A glutamate on one helix of the target meets the starting binder in several ways at once: it pairs with an arginine, lies against a leucine side chain and makes a hydrogen bond to that leucine's backbone. The target is the UPF0122 protein GMD30_06910 from Eubacteriales, and the binder is a 126-residue nanobody. Every structure and binding outcome described here is computed, and none has been measured.

Target sequence, possibly one domain of the protein: MEEKLQQAYLYDFYGELLNEHQRRIYEDFVFNDLSLGEIAGEEGITRQGVADMIKRCGKKLSDYEKKLHLVEKFLSVKQDVEEIHRLAEQFHQTKDEQIVEQIATISNQILEEL

Starting nanobody: QVQLVESGGGLVQAGDSLRLSCAASGRTFSRGYMGWFRQALGKEREFVAVINLSDGSTYYTDSVKGRFTISRDNAKNTVYLQMNSLKPEDTAVYYCARSDRRYLLFYDEAEPYDYWGQGTQVTVSS

In silico complex, binder last:
Amino acid sequence: MEEKLQQAYLYDFYGELLNEHQRRIYEDFVFNDLSLGEIAGEEGITRQGVADMIKRCGKKLSDYEKKLHLVEKFLSVKQDVEEIHRLAEQFHQTKDEQIVEQIATISNQILEEL
Amino acid sequence: QVQLVESGGGLVQAGDSLRLSCAASGRTFSRGYMGWFRQALGKEREFVAVINLSDGSTYYTDSVKGRFTISRDNAKNTVYLQMNSLKPEDTAVYYCARSDRRYLLFYDEAEPYDYWGQGTQVTVSS
């Protein structure tokens, strides 16, 4: 899950910066679960050539993220929103007012990040 | 201010086990990442293991998978590295590191870690 999920997030944010050929190969590998051999057959190139292209595309996407940090920011905010949701459900069950303070704290942390 | 103090290093024989500890002082953490890097003589510092303090997820470099286990004790604000089946290649100075990022995509690189310990020597003789 981690590697392909990471690849999917990077592609979602930066995939339009790749050329059309790179996008097709990367999508087949990451989203369509095609094997290197299946992709190689479709593209008329070697299995190693497909592996090398996927590695280069992954490197490009990672380099964009190291400069822009959009995926990390998105996932950080997503985690905070998920926790706010959980706390709101907990408040619905318990009516503990300290939960409202926790929600306010997390909400302020999100605003400071944006 | 966060200070990280490693302990538990030493000299052992191949096949032995060691447990490293990293105690964090200052604020108590329920979020962020804590982990271990190591640096052998003449080599660059390399990633070993990390734990996400929020959900307990753990990640390891390939050469230690199945032998090393990272764990935490939130009450003591401490992270542990249990090192089993030690090999001479594991000889290095082990550094504890912490990142305040709530999500760390490139957990195996040193750059996103804001706090570092002084290191503890682990020597594995054949």
């Amino acid at each position: 899950m981690e590697e392909k999920l990471q690849q999917a997030y990077l592609y979602d944010f930066y995939g339009e910066l790749l050329n059309e050929h790179q996008r097709r190969i990367y999508e087949d590998f990451v989203f369509n679960d095609l094997s290197l051999g299946e992709i190689a057959g479709e593209e008329g190139i070697t299995r190693q050539g497909v592996a090398d292209m996927i590695k280069r595309c992954g490197k490009k996407l990672s380099d964009y993220e190291k400069k822009l940090h959009l995926v990390e920011k998105f996932l950080s905010v997503k985690q905070d929103v998920e926790e706010i949701h959980r706390l709101a459900e907990q408040f619905h069950q318990t009516k503990d007012e300290q939960i409202v303070e926790q929600i306010a704290t997390i909400s302020n942390q999100i605003l400071e990040e944006l | 201010q966060v200070q990280l103090v490693e302990s538990g290093g030493g000299l052992v024989q191949a096949g032995d086990s060691l447990r490293l500890s990293c105690a964090a002082s200052g604020r108590t953490f329920s979020r962020g990442y804590m982990g271990w890097f190591r640096q052998a003589l003449g080599k660059e510092r390399e990633f070993v293991a990390v734990i996400n303090l929020s959900d307990g997820s753990t990640y390891y470099t390939d050469s230690v998978k199945g032998r090393f286990t990272i764990s935490r004790d939130n009450a003591k604000n401490t992270v542990y590295l249990q090192m089993n089946s030690l090999k001479p290649e594991d000889t290095a100075v082990y550094y504890c590191a912490r990142s305040d990022r709530r999500y760390l995509l490139f957990y195996d690189e040193a750059e996103p870690y804001d706090y570092w310990g002084q290191g503890t020597q682990v020597t594995v003789s054949s």

Residues are numbered sequentially along each chain, without an antibody numbering scheme. The glutamate is the target's Glu72, and the nanobody approaches this mostly helical site chiefly through its CDR3 loop. Each mutant carries one swap and is compared with the working design, the best so far, which at first is the starting nanobody.

The first mutant changes Glu109 to Val in CDR3, where the glutamate forms a salt bridge with the target's Lys66. Predicted affinity is reduced, and the swap is dropped. The mutant cannot be placed reliably on the target. Valine is short and uncharged, so the likely cause is that Lys66 loses its partner.

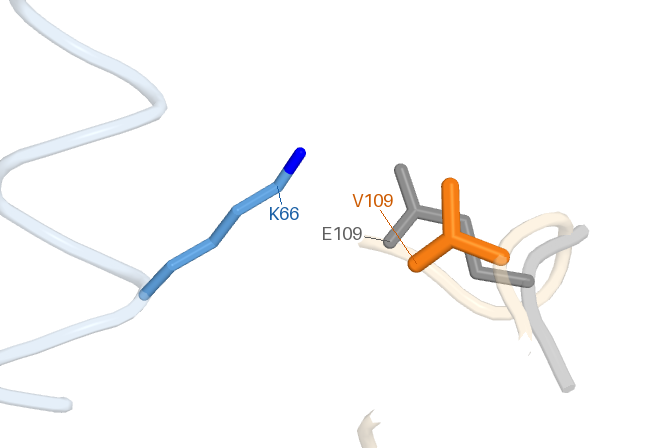
Glu109 to Val near Lys66, with the old side chain in gray, the new one in orange and the target in blue. Throughout, dashed lines are the polar contacts of just the one model drawn; the discussion ignores those that don't recur across predictions.

Tyr103 to Ile replaces a CDR3 ring that rests against the target's Leu75 and Ser76. With this swap, the complex is expected to be about as stable as before, so tyrosine stays. Isoleucine touches the same residues and also Glu72, while the binder's Arg31 loses its salt bridge to Asp80 and its Leu105 leaves Gln6. In this setting, another hydrophobic side chain seems able to cover the patch.

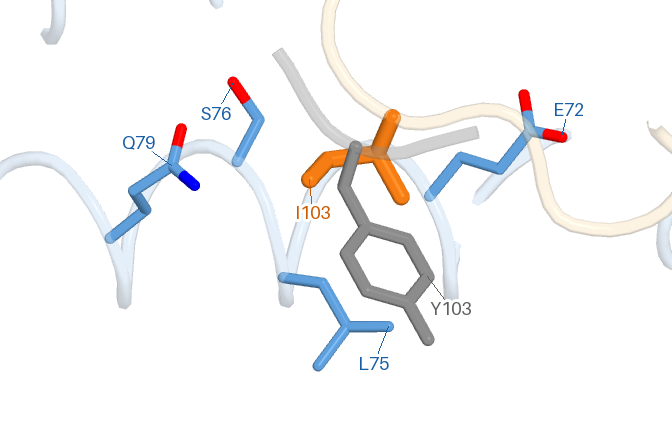
Tyr103 to Ile, with the target's Glu72, Leu75, Ser76 and Gln79.

Phe106, also in CDR3, lies against the target's Ser62, Glu65 and Lys66. Set against the working design, the Phe106 to Ile mutant has inferior predicted binding and is discarded. No dependable bound structure emerges. Isoleucine branches close to the backbone and may fit poorly where a flat ring reached across the carbon portions of these polar side chains.

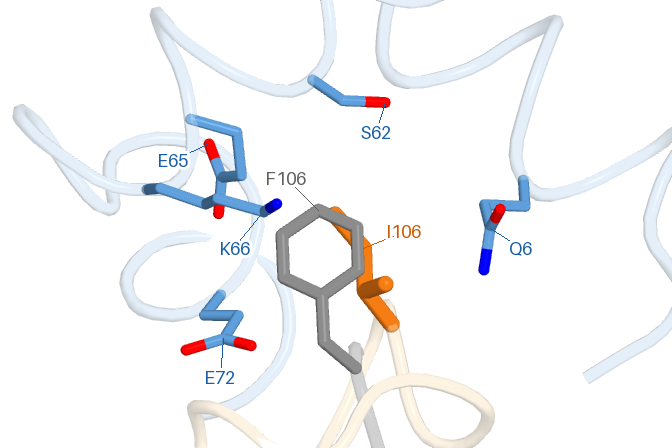
Phe106 to Ile, with target residues including Ser62, Glu65 and Lys66.

Arg101 to Trp alters the CDR3 residue that forms the salt bridge with the target's Glu72. This mutant is predicted to be the weaker binder, so arginine remains. Its position on the target is uncertain. Tryptophan offers a large surface but no positive charge, which is probably a poor trade beside a carboxylate.

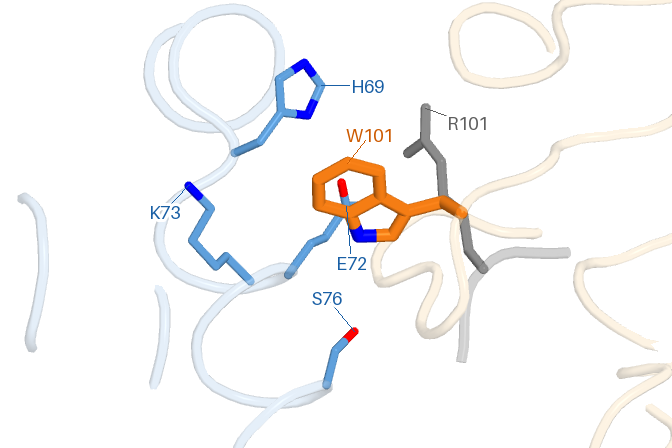
Arg101 to Trp, with the target's His69, Glu72, Lys73 and Ser76.

Its neighbor Arg102 hydrogen-bonds to the target's Ser76, pairs with Asp80 and Glu113, and also leans against Glu113. The modelled interaction is essentially unaffected by Arg102 to Lys, and the swap is not adopted. Lysine keeps the salt bridges and hydrogen-bonds to Gln109 in place of Ser76. One long, positive side chain apparently serves much like another here.

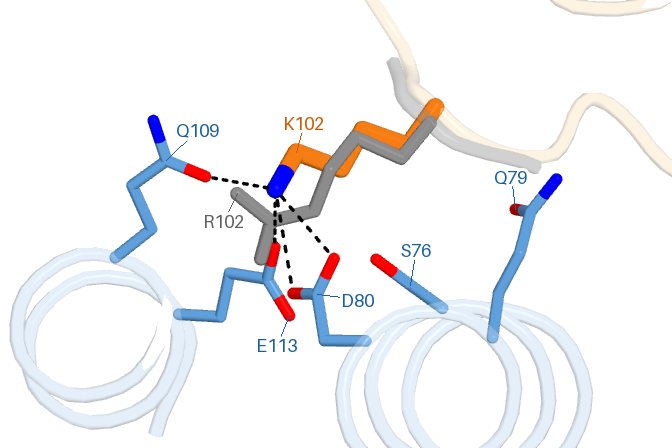
Arg102 to Lys, with target residues including Ser76, Asp80, Gln109 and Glu113.

Leu104 to Ile changes a CDR3 residue that only grazes the target's Glu72. Predicted affinity is about unchanged, and leucine stays. Isoleucine is just as peripheral, which probably explains the tolerance. Elsewhere, the binder's Tyr103 gains contact with Glu72 and its Phe106 with Gln6 and Leu10, while its Arg31 parts from Asp80.

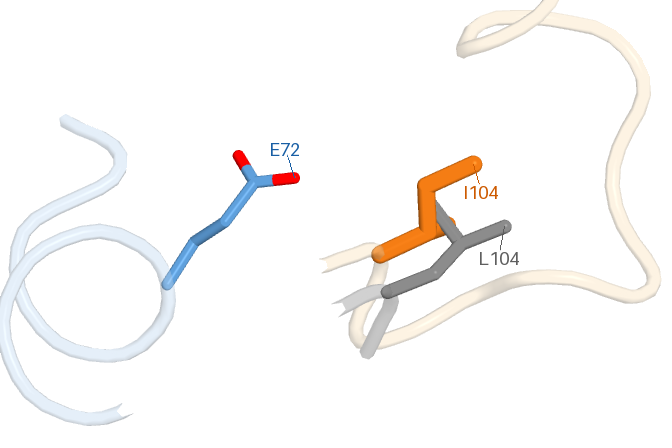
Leu104 to Ile, beside the target's Glu72.

Leu105 of CDR3 nestles among the target's Gln6, Glu65, Val71 and Glu72, and its backbone hydrogen-bonds to Glu72. If the binder acquires Leu105 to Asp, the complex is expected to be less stable, so the swap is rejected. The prediction does not settle on a bound arrangement. Aspartate would remove hydrophobic contact and put a negative charge among glutamates, and both are plausible penalties.

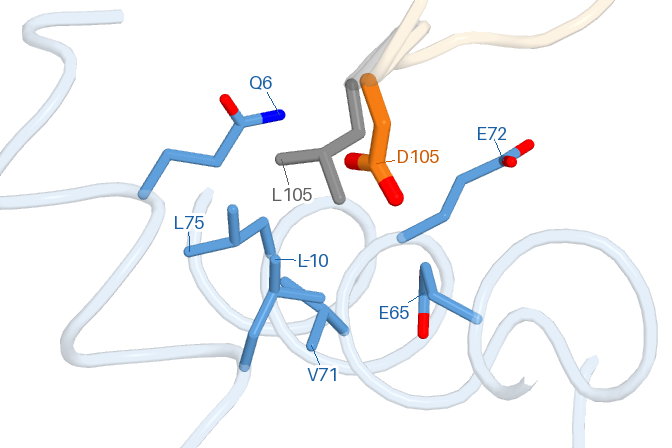
Leu105 to Asp, with target residues including Gln6, Glu65, Val71 and Glu72.

In CDR1, Arg31 forms a salt bridge with the target's Asp80. The Arg31 to Phe mutant falls behind the working design in computed binding and is set aside. It has no trustworthy placement on the target. Earlier mutants lose this salt bridge at no evident cost, so the trouble may also lie in bringing a nonpolar ring to an acidic surface.

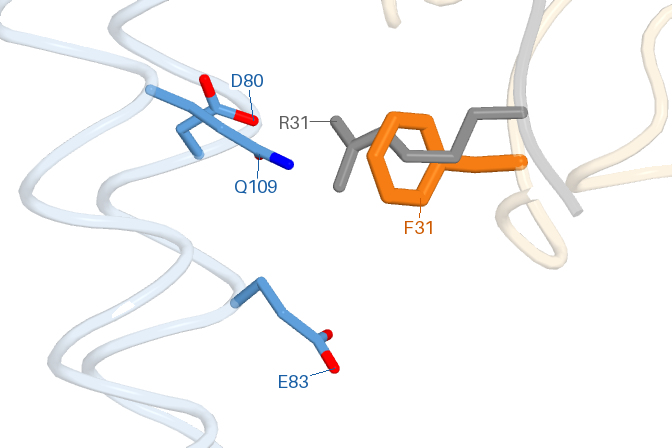
Arg31 to Phe, with the target's Asp80, Glu83 and Gln109.

Pro112 to Asp changes a CDR3 residue with no lasting contact with the target. The mutant is predicted to be about an equally good binder, and proline stays. The aspartate brings its negative charge toward the target's Glu72, while the binder's Glu111 gains a salt bridge with Lys66. The repulsion and attraction may roughly cancel.

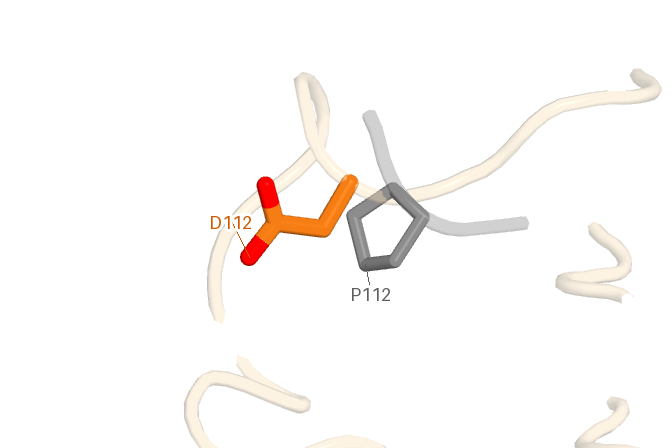
Pro112 to Asp, with no target residue close enough to be drawn.

Phe106 to Leu revisits the ring that covers the target's Ser62, Glu65 and Lys66. The predicted interaction is much the same, so phenylalanine is retained. Leucine keeps Glu65 and Lys66 and exchanges Ser62 for Gln6. The binder's Arg101, Leu105 and Tyr107 gain packing against Glu72, Leu10 and Glu2 respectively, while Arg31 releases Asp80. Leucine, like phenylalanine, branches farther from the backbone than isoleucine, which suggests that shape matters more here than aromaticity.

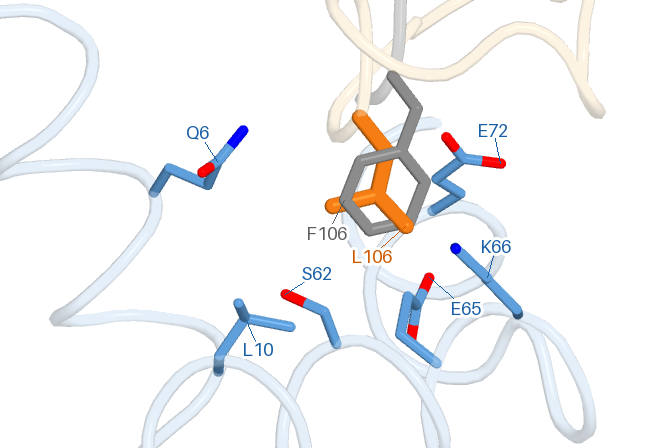
Phe106 to Leu, with target residues including Gln6, Ser62, Glu65 and Lys66.

Arg102 to Gly removes the side chain that engages the target's Ser76, Asp80 and Glu113. Predicted affinity is greatly improved, and this mutant becomes the working design. Glycine only brushes Ser76, Gln79 and Glu113. The binder's Arg31, however, now hydrogen-bonds to Ser76, lies against Gln109 and forms a salt bridge with Glu113. A long side chain at 102, whether arginine or lysine, probably occupies space that Arg31 can use better, and glycine may also let the loop bend more easily. A residue with good-looking contacts can still stand in another's way.

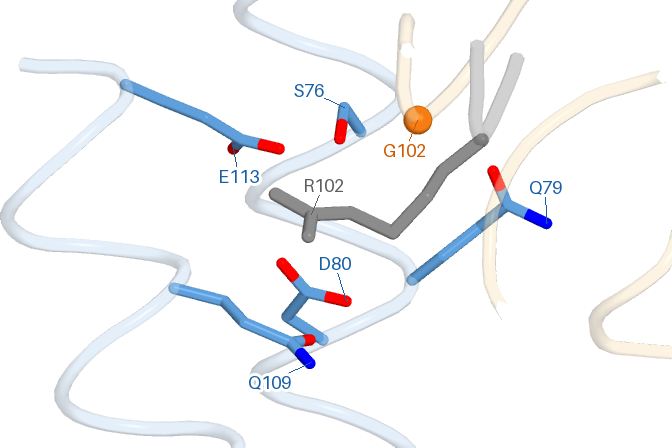
Arg102 to Gly, with the target's Ser76, Gln79, Asp80, Gln109 and Glu113.

With Gly102 in place, Arg101 to Ser changes the residue paired with the target's Glu72. The complex is expected to be less stable, and arginine is kept. Serine makes no sustained contact with the target, though the binder's Leu105 picks up Leu10. Since both a bulky and a small neutral replacement fare worse, the long reach and positive charge are probably what count.

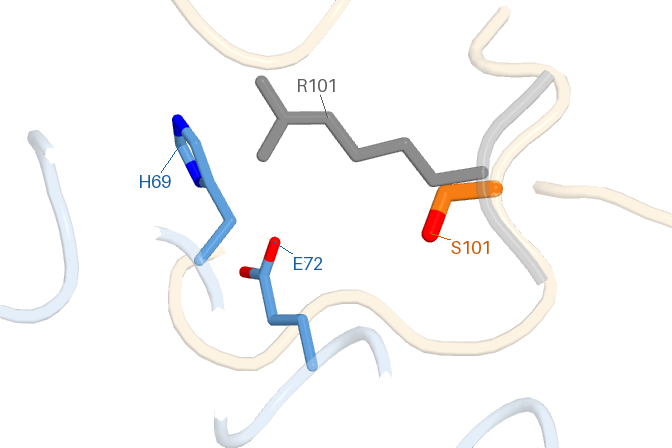
Arg101 to Ser, with the target's His69 and Glu72.

In the working design, Leu105 touches the target's Met1 as well as Gln6, Glu65, Val71 and Glu72. The Leu105 to Tyr mutant shows inferior predicted binding and is not carried forward. Tyrosine keeps Gln6, Glu65 and Val71 and reaches Leu10, but loses Met1 and Glu72, including the backbone hydrogen bond. The binder's Tyr103 gains contact with Glu72. The larger ring seems to push the loop out of its preferred seat.

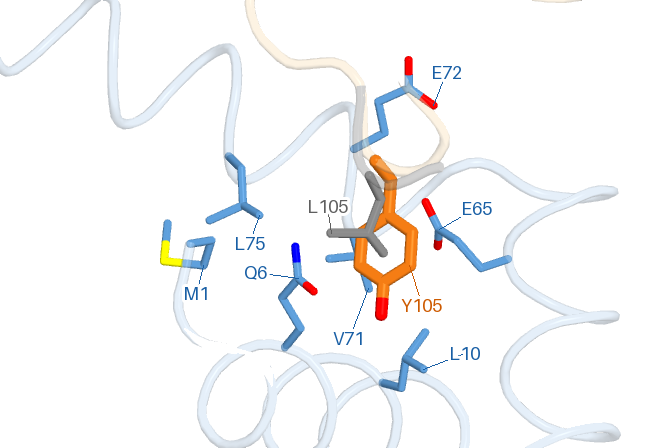
Leu105 to Tyr, with target residues including Met1, Gln6, Leu10, Glu65, Val71 and Glu72.

Gly102 to Leu adds a side chain where the binder just skims the target's Ser76, Gln79 and Glu113. This mutant is predicted to be a much weaker binder, so glycine stays. No credible complex is obtained. The result fits the idea that this position should leave room for Arg31, and leucine adds bulk without even a charge to suit the nearby acids.

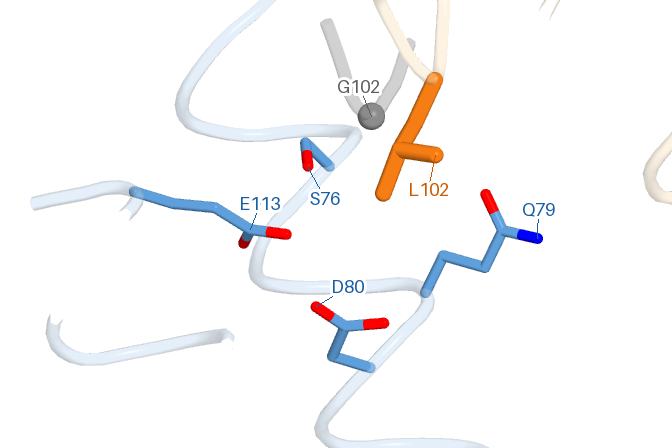
Gly102 to Leu, with the target's Ser76, Gln79, Asp80 and Glu113.

Leu105 to Arg puts a positive charge at the position surrounded by the target's Met1, Gln6, Glu65, Val71 and Glu72. The modelled interaction suffers badly, and the swap is dropped. The mutant finds no convincing way to sit on the target. Despite the glutamates, this spot probably acts as a snug hydrophobic pocket formed by Val71 and the carbon portions of its neighbors.

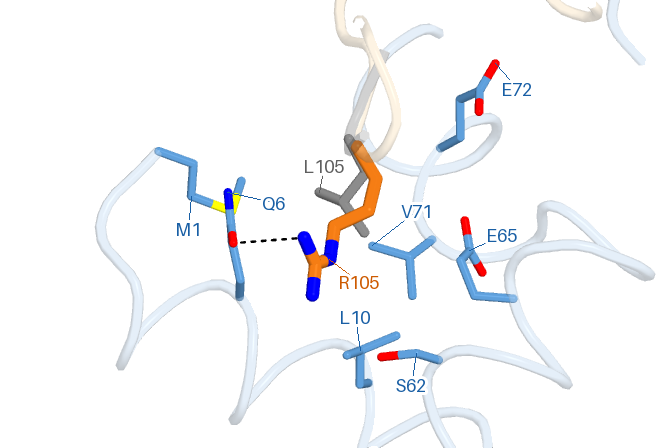
Leu105 to Arg, with target residues including Met1, Gln6, Glu65, Val71 and Glu72.

Asp55 to Tyr changes a CDR2 residue that has no regular contact with the target. Predicted affinity is improved, and Tyr55 joins Gly102 in the working design. The ring lies against the target's Gln79 and Glu83, and the tyrosine hydrogen-bonds to Asp80. The gain likely comes from extending the interface, perhaps helped by removing a negative charge near an acidic stretch of helix.

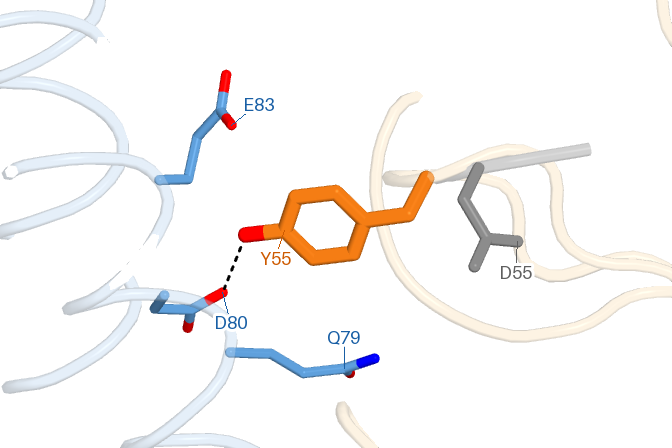
Asp55 to Tyr, with the target's Gln79, Asp80 and Glu83.

Leu105 to Arg is now made in the design carrying Tyr55, where the leucine still contacts the target's Met1, Gln6, Glu65, Val71 and Glu72. The complex is expected to be far less stable, and leucine is kept. Again no reliable bound structure appears. The added CDR2 contacts apparently cannot make up for a long, charged side chain in this pocket.

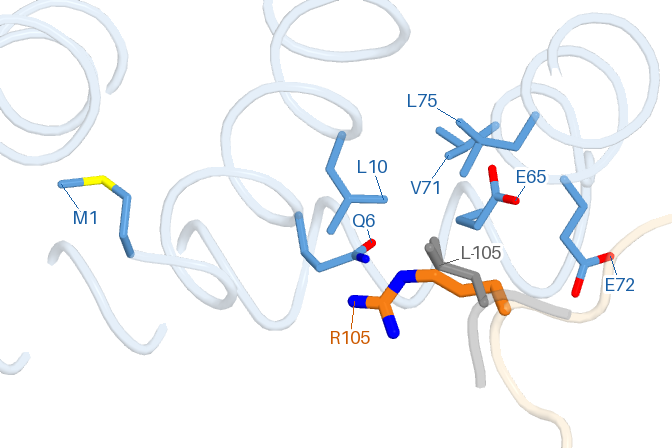
Leu105 to Arg in the Tyr55 design, with target residues including Met1, Gln6, Glu65, Val71 and Glu72.

Tyr103 to Leu replaces the ring that now touches the target's Met1, Leu75 and Ser76. Against the working design, predicted binding is far inferior, so tyrosine stays. Leucine holds Leu75 and Ser76 but misses Met1, and the binder's Leu105 loses Gln6. These modest changes do not fully explain so large a drop. Isoleucine was tolerated in the starting design, so either the side chain's shape or the intervening swaps could account for the difference.

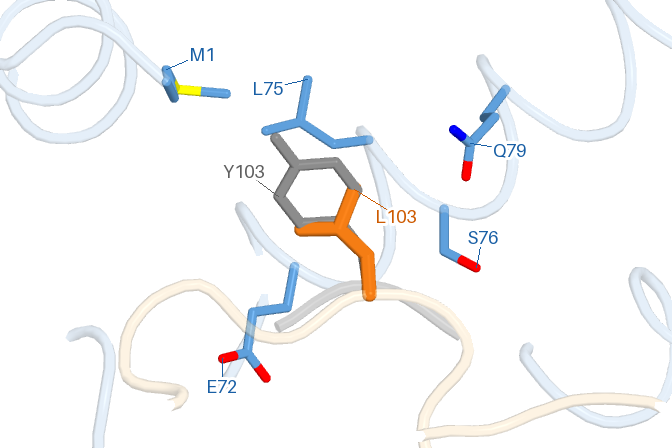
Tyr103 to Leu, with target residues including Met1, Leu75 and Ser76.

The best design overall carries Arg102 to Gly and Asp55 to Tyr. It is predicted to bind far better than the starting nanobody, and its interface is modelled with confidence.

Final nanobody: QVQLVESGGGLVQAGDSLRLSCAASGRTFSRGYMGWFRQALGKEREFVAVINLSYGSTYYTDSVKGRFTISRDNAKNTVYLQMNSLKPEDTAVYYCARSDRGYLLFYDEAEPYDYWGQGTQVTVSS

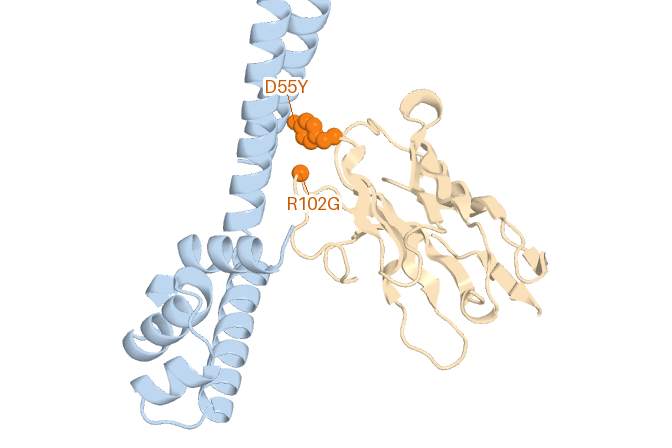
The whole final complex, with the target in pale blue, the binder in pale orange and the side chains that differ from the start as orange spheres.

Against this target, the predictions favor a hydrophobic CDR3 core flanked by well-placed charges. In the core, they favor leucine at binder position 105, against the target's Val71 and with its backbone bonded to Glu72, and tyrosine at 103, over Met1, Leu75 and Ser76. Position 106, against Glu65 and Lys66, suits phenylalanine, and leucine served as well in the starting design. Around the core, the binder's Arg101 pairs with Glu72 and its Glu109 with Lys66. Glycine at 102 appears to let Arg31 reach Ser76, Gln109 and Glu113 in addition to Asp80, while Tyr55 extends the interface along Gln79, Asp80 and Glu83.

The predictions disfavor a charge or a large ring at 105, bulk at 102, leucine at 103, isoleucine at 106, and the neutral replacements tried at 31, 101 and 109. Although the site is rich in acids, they favor positive charge only where it fits without crowding a neighbor or displacing hydrophobic contact.